# Nanobody variants against a DUF3168 domain-containing protein

A tyrosine on one helix of the target, a DUF3168 domain-containing protein, offers a binder both an aromatic ring and a hydroxyl group. The site around it mixes alanines and leucines with a glycine, a lysine and several acidic residues.

Target sequence: MRLIRDVPSTVLRMAVFKLLKEGQTIPIHGSVPKGAKLPYITLGAATFKPLSNKDLIIWDASLNVEVWAGEDGKKQVNETLNDICALISAYGCDMELPQYRINSTQIDLVEDFPEVSTGYHGTVTILFTIQNFNKKEV

Starting nanobody (VHH): EVQLLESGGGEVQPGGSLRLSCAASGFTFSEYTMHWYRQAPGKQREWVSTITPSGNTMYAESVKGRFTISRDNAKNTLYLQMSSLRAEDTAVYYCARFEIKDFSSKVWGQGTLVTVKP

Predicted starting complex, target first:
């Protein structure tokens, strides 16, 4: 019966975007411009699952981070994936989100693989537990 | 407590070289992206260079090809090798790490002065 509001999707994406933009050297794009030079990072799919708790509003979230490189980019992808994991380990729970707090972070999965015709690709799946603050329900 | 202590500044002739060091303590240095900034007299503090945990680097256009950032994670030390120094490189040099609560907030060292003689 409770109406679930305030999915933290935008605030989480913006916080991770800023973290990656400021905390490492590979360009990150929200919308990939035509002719964007490799390598670059994009934010991929995200999921948000509300947890039942009458005293707290909690979200289990996942976010994919995608790394794109050229044919010779395996080392570059792997180094970038490692840098992303280091940033999440160092800063993930300290990211400032309006009206929310990140209670925990976890690296769920790291993958890398060749793109036969275009280059090399990597993915990090990051899990978050996110608490909503200062919300009043009617 | 996070601490950053710069050293290696001094007076040098144009075309000369210096190596700056930054000793870090109070955090797991090897997990953090580190930066050099500088502040010339009467100017705002400006970014110089960045190095990630994996060793990926970036440089401001004004220093590319002349400055080299490096790190020694076993010694918790950040370096800036400066060569082909010019009068416009005269500044107080700071090492920095993001504080994270907002990306304009940084933990700074005390700075080390580099003077390229007139």
């Amino acid at each position: 019966m409770r109406l679930i509001r305030d999915v933290p999707s935008t605030v989480l994406r913006m916080a991770v975007f800023k973290l990656l933009k400021e905390g490492q050297t590979i360009p990150i794009h929200g919308s990939v411009p035509k002719g964007a030079k490799l390598p670059y990072i994009t934010l991929g799919a995200a999921t948000f699952k509300p947890l039942s708790n009458k005293d707290l509003i909690i979200w289990d979230a996942s976010l994919n981070v995608e790394v794109w490189a050229g044919e010779d980019g395996k080392k570059q992808v792997n180094e970038t994936l490692n840098d992303i994991c280091a940033l999440i380990s160092a800063y993930g729970c300290d990211m400032e989100l309006p009206q929310y707090r990140i209670n925990s972070t976890q690296i769920d999965l790291v993958e890398d693989f060749p793109e036969v015709s275009t280059g090399y690709h990597g993915t990090v799946t990051i899990l978050f537990t996110i608490q909503n603050f200062n919300k009043k329900e009617v | 407590e996070v601490q950053l202590l710069e050293s290696g500044g001094g007076e040098v002739q144009p075309g000369g070289s210096l190596r700056l060091s930054c000793a870090a303590s109070g955090f797991t240095f090897s997990e953090y992206t580190m930066h050099w900034y500088r502040q010339a007299p009467g100017k705002q503090r400006e970014w110089v260079s960045t190095i990630t945990p994996s060793g990926n680097t970036m440089y401001a256009e004004s220093v590319k090809g002349r400055f080299t950032i490096s790190r020694d994670n076993a010694k918790n030390t950040l370096y800036l090798q400066m060569s082909s120094l010019r009068a416009e490189d005269t500044a107080v040099y700071y090492c920095a790490r993001f504080e994270i609560k907002d990306f304009s907030s940084k933990v700074w060292g005390q700075g080390t002065l580099v003077t390229v003689k007139p």

None of these nanobodies has been made or assayed, so every structure and binding effect is a prediction. Numbering runs sequentially along each chain and follows no antibody scheme.

In the starting model, the binding loops CDR1 and CDR3 meet that tyrosine, Tyr91, and the target's Gly23, while CDR2 hydrogen-bonds to the target's Asp83. Each variant is built on the best design so far and compared with it. Substitutions come in pairs, and each outcome belongs to the pair.

## Glu31 to Met and Thr33 to Leu

Changing Glu31 to Met and Thr33 to Leu, both in CDR1, makes the modelled interaction much weaker. Glu31 only grazes the target's Ala86, Ser89 and Ala90, but Thr33 lies against the target's Gly23 and hydrogen-bonds to its backbone. The variant has no reliable pose. Leucine lacks a hydroxyl and may be too large to sit so near the target's main chain.

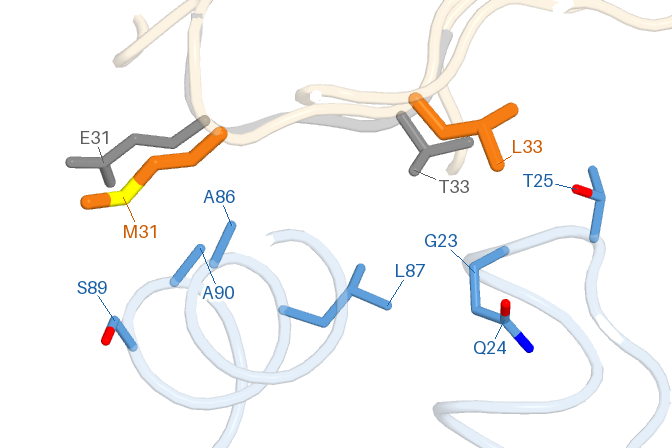
Thr33 to Leu and Glu31 to Met near the target's Gly23, Ala86 and Ala90, with old side chains gray, new ones orange and target residues blue. These views use one predicted model apiece and draw its polar contacts as dashes; the description keeps to bonds found in a majority of the models.

## Pro53 to Asp and Lys101 to His

Pro53 to Asp in CDR2 with Lys101 to His in CDR3 gives a large predicted loss. Pro53 rests on the target's Ala86, while Lys101 brushes the target's Asp94 and Glu96. No dependable complex emerges, perhaps because aspartate brings negative charge to a nonpolar contact near acidic target residues.

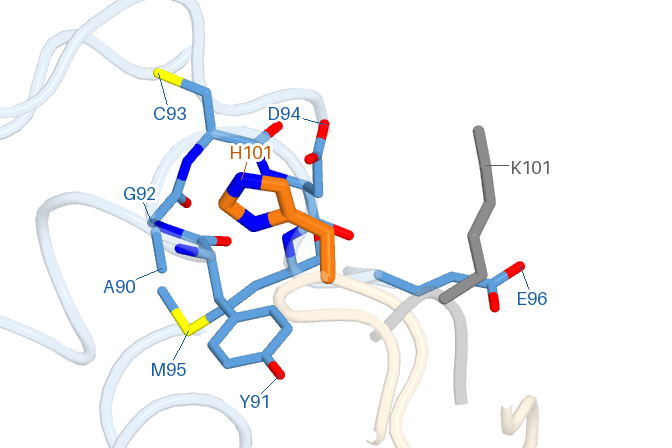
Lys101 to His, overlaid on the earlier design's pose, by the target's Asp94 and Glu96.

## Thr33 to Phe and Phe98 to Pro

With Thr33 to Phe and Phe98 to Pro, the nanobody is expected to be a much weaker binder. Phe98, in CDR3, lies against the target's Glu22, Gly23 and Tyr91, and its backbone hydrogen-bonds to Tyr91. The new contacts are uncertain, but proline has neither an aromatic ring nor a backbone NH, and phenylalanine at 33 could crowd Gly23.

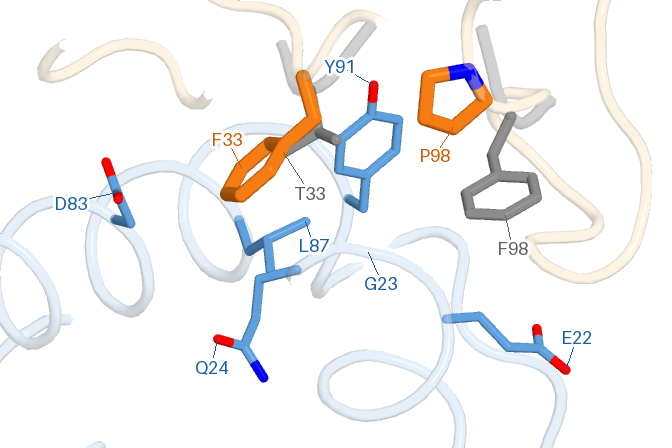
Thr33 to Phe and Phe98 to Pro with the target's Glu22, Gly23 and Tyr91.

## Thr33 to Val and Phe98 to Gly

The variant carrying Thr33 to Val and Phe98 to Gly underperforms badly in silico, and it cannot be placed with confidence. Valine keeps threonine's shape but has no hydroxyl for the target's Gly23. Glycine removes the ring that meets the target's Tyr91 and may also loosen CDR3.

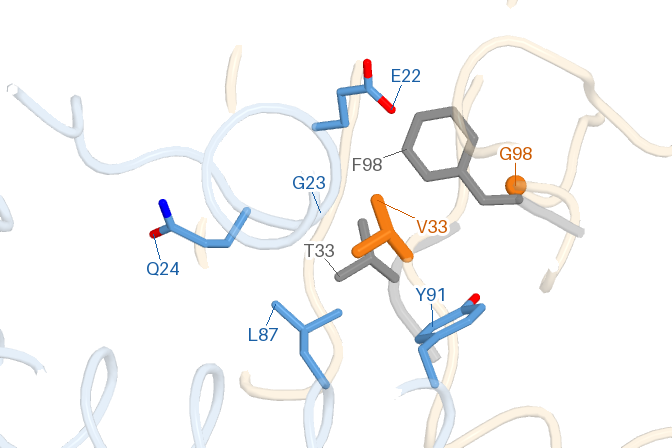
Thr33 to Val and Phe98 to Gly beside the target's Gly23 and Tyr91.

## Thr33 to Ile and Phe98 to Leu

Pairing Thr33 to Ile with Phe98 to Leu brings a large predicted loss. Isoleucine retains threonine's branching and leucine stays hydrophobic, yet the model settles on no trustworthy pose. This suggests that nonpolar bulk alone does not satisfy the target around Gly23 and Tyr91.

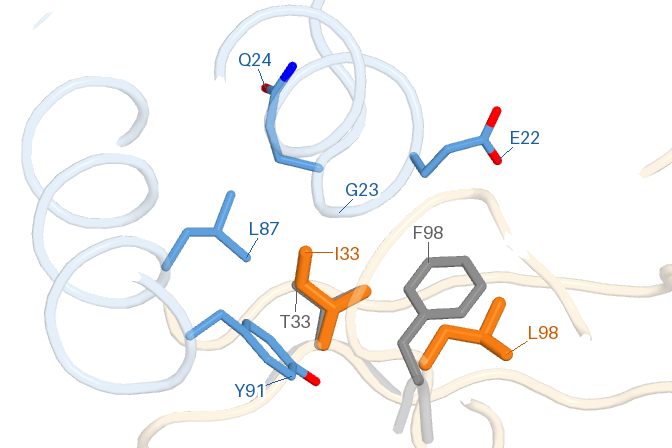
Phe98 to Leu and Thr33 to Ile, overlaid on the earlier pose, near the target's Gly23 and Tyr91.

## Tyr32 to Phe and Met58 to Tyr

After Tyr32 to Phe in CDR1 and Met58 to Tyr in CDR2, the modelled interaction gets far weaker. Tyr32 sits against the target's Ala90 and Tyr91, and Met58 against its Thr25. One substitution removes a hydroxyl, and the other trades a flexible chain for a rigid ring. With no reliable pose, the contacts cannot say which matters.

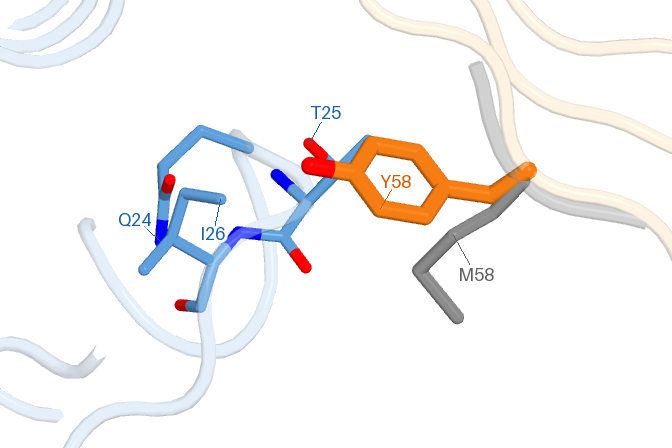
Met58 to Tyr, placed on the earlier pose, next to the target's Gln24, Thr25 and Ile26.

## Glu31 to Lys and Thr33 to Val

Glu31 to Lys with Thr33 to Val is expected to give a far weaker binder, and its placement is unresolved. Lysine reverses the charge at a marginal contact near the target's Ser89, while valine again lacks the hydroxyl that bonds to the target's Gly23. The missing bond is a plausible cause, though the lysine may contribute.

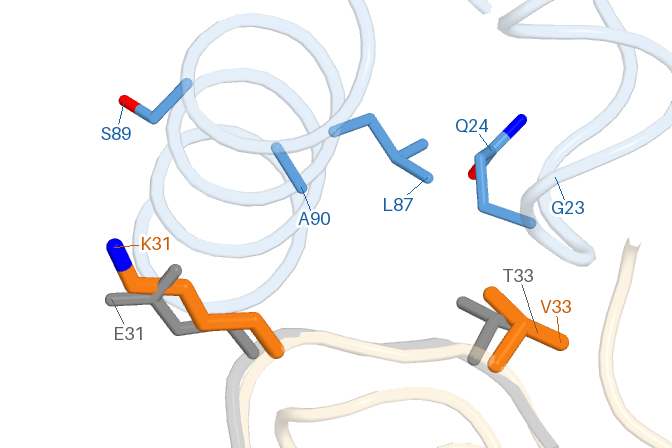
Thr33 to Val and Glu31 to Lys with the target's Gly23, Ser89 and Ala90.

## Glu31 to Asn and Ser54 to Tyr

Changing Glu31 to Asn and Ser54 to Tyr makes the modelled interaction much stronger. Asn31 settles against the target's Ala86, which glutamate only skims. In CDR2, Ser54 hydrogen-bonds to the backbone of the target's Glu79 and to its Asp83. Tyr54 gives up those side-chain bonds, keeps the backbone bond to Asp83 and lies across the target's Asn82 and Asp83. Elsewhere, the binder's Ile100 gains a backbone hydrogen bond to the target's Lys18.

Broader coverage of the helix may outweigh the lost polar contacts. Both substitutions carry forward into the best design so far.

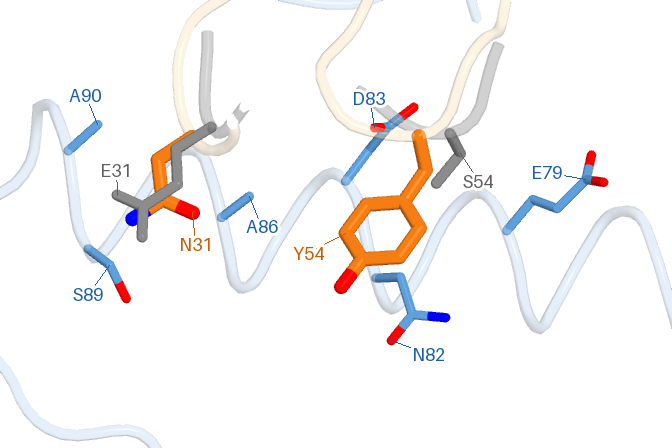
Ser54 to Tyr and Glu31 to Asn along the target's Glu79, Asn82, Asp83 and Ala86.

## Asn31 to Lys and Tyr32 to Ser

Asn31 to Lys with Tyr32 to Ser underperforms by a wide margin in silico. Lys31 finds no lasting partner in place of the target's Ala86. Ser32 hardly reaches the target's Tyr91, whereas tyrosine covers both it and Ala90. The disturbance seems to spread beyond CDR1: the binder's Pro53 and Asn56 lose their packing on the target's Ala86 and Thr25, respectively, and Ile100 loses its bond to the target's Lys18.

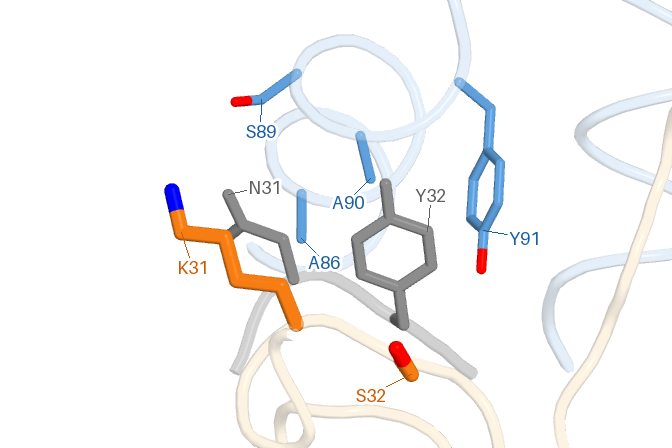
Asn31 to Lys and Tyr32 to Ser facing the target's Ala86, Ala90 and Tyr91.

## Asp102 to Asn and Phe103 to Arg

In CDR3, Asp102 to Asn and Phe103 to Arg bring a predicted gain. Neither old residue holds a steady contact in the best design so far, although Phe103 meets the target's Lys18 and Leu19 in the starting model. Asn102 hydrogen-bonds to Lys18 and, through its backbone, to the target's Glu96, which Arg103 just brushes. A more positive loop may suit this acidic edge. Both substitutions are kept.

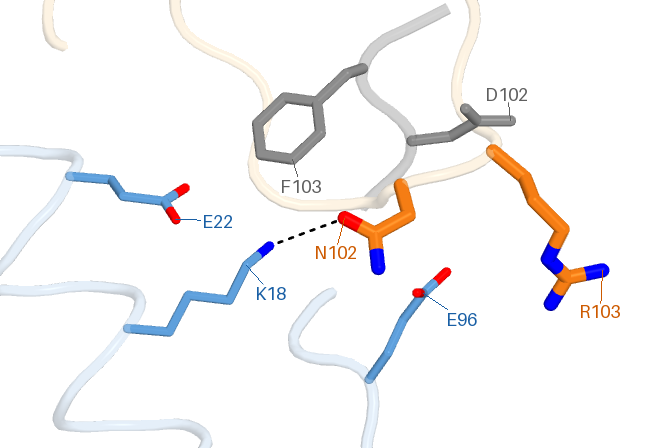
Asp102 to Asn and Phe103 to Arg near the target's Lys18, Glu22 and Glu96.

## Asn31 to Lys and Phe98 to Gly

Combining Asn31 to Lys with Phe98 to Gly weakens the modelled interaction greatly. Asn31 now makes only glancing contact with the target's helix between Ala86 and Tyr91, while Phe98 still lies against the target's Glu22, Gly23 and Tyr91. No credible pose results, plausibly because glycine leaves that central space empty.

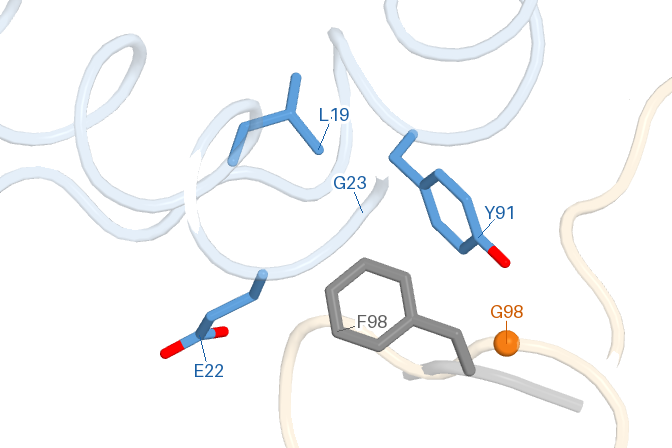
Phe98 to Gly among the target's Leu19, Glu22, Gly23 and Tyr91.

## Asn31 to Lys and Phe98 to Leu

For Asn31 to Lys with Phe98 to Leu, the predicted loss is large. Lys31 gains a hydrogen bond to the target's Ser89. Leu98 keeps the contacts with the target's Glu22 and Tyr91 but misses Gly23. Elsewhere, the binder's Ile100 picks up the target's Met95 but loses its bond to Lys18, Thr33 loses a backbone bond to Tyr91, and Pro53 leaves the target's Leu87. A flat ring at 98 may help seat all three loops.

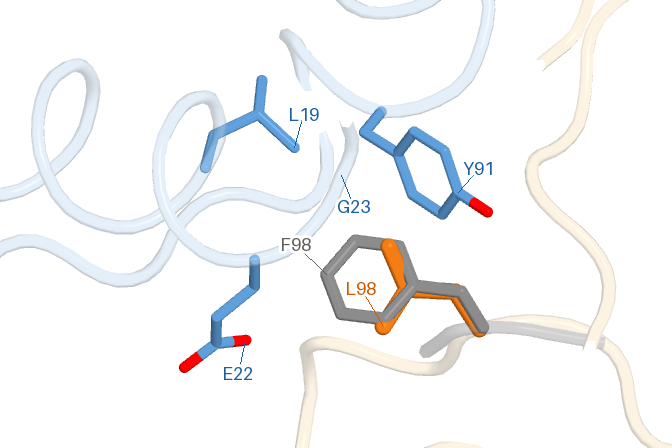
Phe98 to Leu with the target's Glu22, Gly23 and Tyr91.

## Thr33 to Ser and Ile100 to Val

With Thr33 to Ser and Ile100 to Val, the nanobody is expected to be a much weaker binder. Ile100 fits against the target's Lys18, Leu19, Tyr91 and Asp94, and Thr33 against its Gly23. Each substitution removes just one carbon, and serine keeps the hydroxyl, yet the pose becomes uncertain. A close fit probably matters at one or both positions.

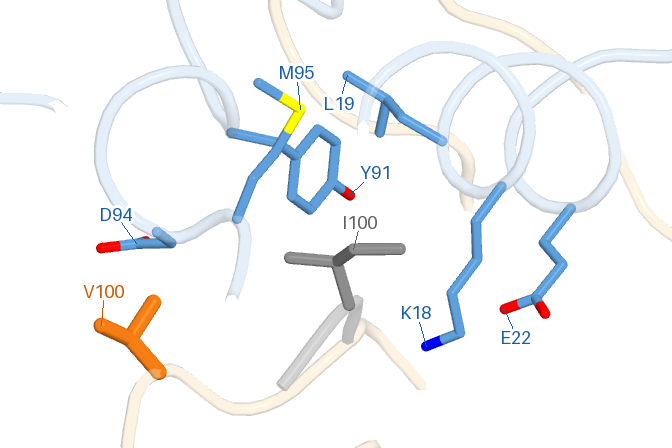
Ile100 to Val, overlaid on the earlier pose, by the target's Lys18, Leu19, Tyr91 and Asp94.

## Met58 to Tyr and Asn102 to Asp

The variant with Met58 to Tyr and Asn102 to Asp underperforms heavily in silico and has no dependable pose. Tyrosine may fit the target's Thr25 less easily than methionine does. Aspartate could still pair with the target's Lys18, but it puts negative charge back beside the target's Glu96, where a neutral amide may be preferable.

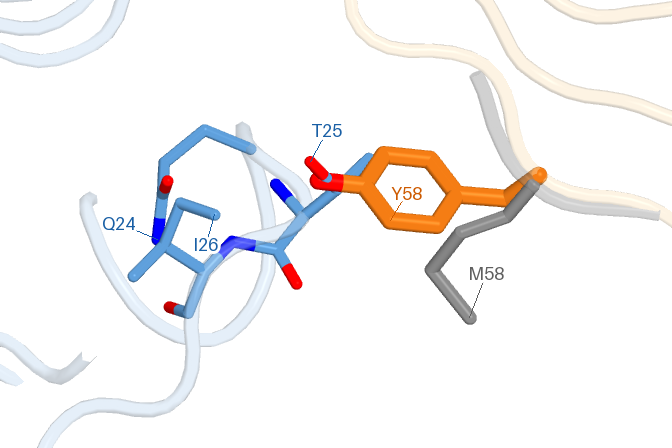
Met58 to Tyr, set on the earlier pose, beside the target's Thr25.

## Met58 to Gln and Phe98 to Arg

Met58 to Gln and Phe98 to Arg together produce a large predicted loss. Gln58 preserves the contact with the target's Thr25. Arg98 forms a salt bridge with the target's Glu22 and keeps the backbone bond to Tyr91, but the ring's packing is gone. As in the Leu98 variant, the binder's Thr33 and Ile100 lose their backbone bonds, and Pro53 parts from the target's Leu87. An ion pair appears to be a poor replacement for aromatic packing here.

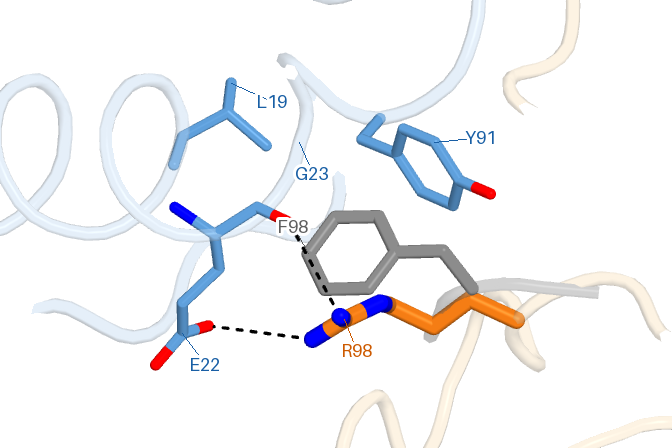
Phe98 to Arg facing the target's Glu22, Gly23 and Tyr91.

## Ile100 to Ala and Lys101 to Tyr

After Ile100 to Ala and Lys101 to Tyr, the modelled interaction gets far weaker. In the best design so far, Lys101 lies along the target's Asp94 and Glu96, with a salt bridge to Asp94. The variant cannot be placed reliably. Tyrosine gives up the charge, and alanine is probably too short to fill isoleucine's space by the target's Leu19 and Tyr91.

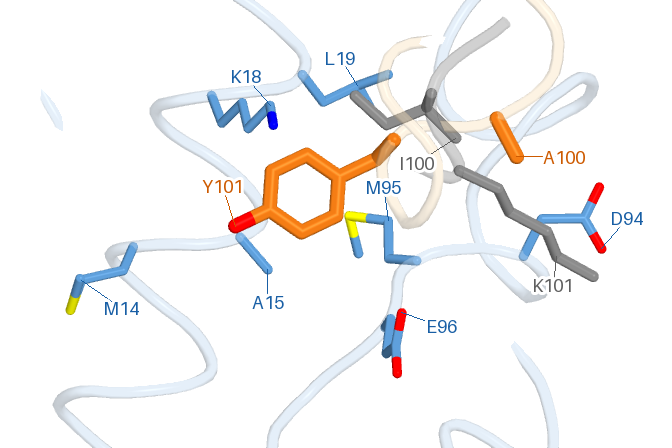
Lys101 to Tyr and Ile100 to Ala with the target's Lys18, Leu19, Asp94 and Glu96.

## Thr52 to Glu and Pro53 to Met

In CDR2, Thr52 to Glu with Pro53 to Met is expected to make a far weaker binder. Thr52 touches the target's Gln24 and hydrogen-bonds to its Asp83, while Pro53 covers the target's Ala86 and Leu87. No trustworthy structure shows the new contacts, but glutamate would likely repel Asp83, and losing proline may relax the loop's shape.

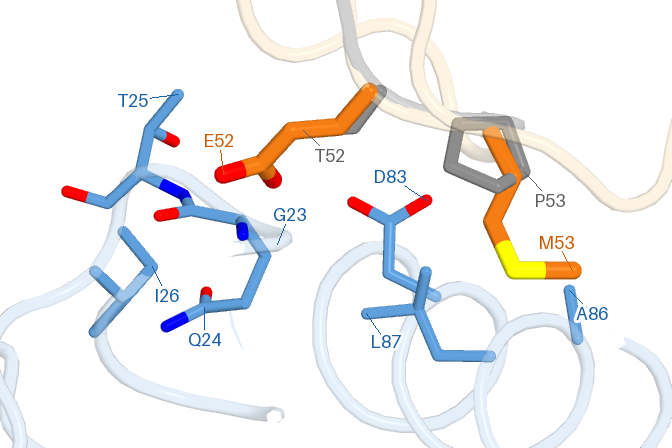
Thr52 to Glu and Pro53 to Met, overlaid on the earlier pose, near the target's Gln24, Asp83, Ala86 and Leu87.

## Asn56 to Lys and Lys101 to Asn

The variant carrying Asn56 to Lys and Lys101 to Asn outperforms the best design so far in silico. In CDR2, Lys56 stays on the target's Thr25 and trades asparagine's hydrogen bond to Asp83 for packing and a salt bridge with the target's Glu79. Asn101 gives up the salt bridge to the target's Asp94 and hydrogen-bonds to Glu96, while the binder's Asn102 loses its bond to the target's Lys18. Lysine's reach toward Glu79 may help offset these losses. Both substitutions are kept.

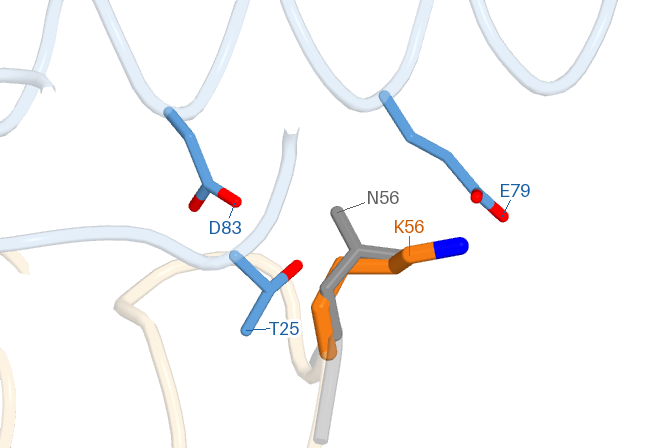
Asn56 to Lys with the target's Thr25, Glu79 and Asp83.

## The best design overall

The top-ranked sequence is: EVQLLESGGGEVQPGGSLRLSCAASGFTFSNYTMHWYRQAPGKQREWVSTITPYGKTMYAESVKGRFTISRDNAKNTLYLQMSSLRAEDTAVYYCARFEINNRSSKVWGQGTLVTVKP

It differs from the start by Glu31 to Asn, Ser54 to Tyr, Asn56 to Lys, Lys101 to Asn, Asp102 to Asn and Phe103 to Arg. It is expected to be a much stronger binder than the starting nanobody, and its interface is modelled with confidence.

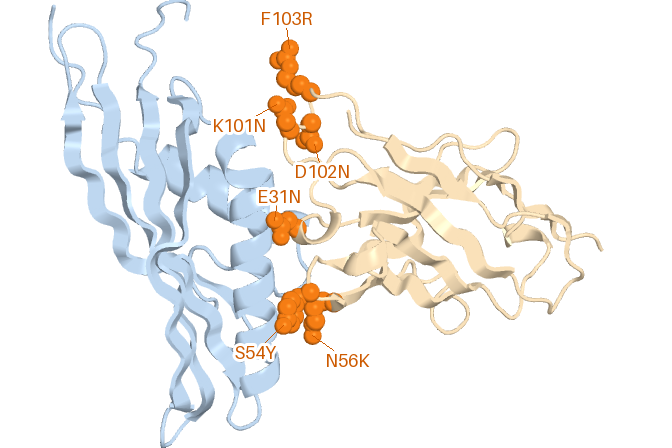
The whole final complex, with the target pale blue, the binder pale orange and side chains that differ from the start as orange spheres.

## What this target wants from a binder

The predictions favor a closely fitted center around the target's Tyr91 and Gly23. On the binder, that means aromatic rings at Tyr32 and Phe98, a small branched side chain with a hydroxyl at Thr33, and the full hydrophobic bulk of Ile100. Every variant that alters one of these shows a large predicted loss, though always alongside a second substitution.

Along the target's helix from Glu79 to Leu87, the models favor the binder's Thr52 as a hydrogen-bond partner for Asp83, Pro53 on the nonpolar patch, a broad ring at 54 and a long positive side chain at 56. The binder's flexible Met58 covers the target's Thr25. At the edges, the best design uses neutral asparagines at 31, 101 and 102, with arginine at 103.

The predictions argue against shrinking the central side chains, making position 33 purely hydrophobic, and placing acidic residues at 52, 53 or 102. Lysine at 31 and tyrosine at 58 appear only in variants that underperform. A new salt bridge accompanies a predicted gain where the central packing stays intact, and a predicted loss where it replaces that packing.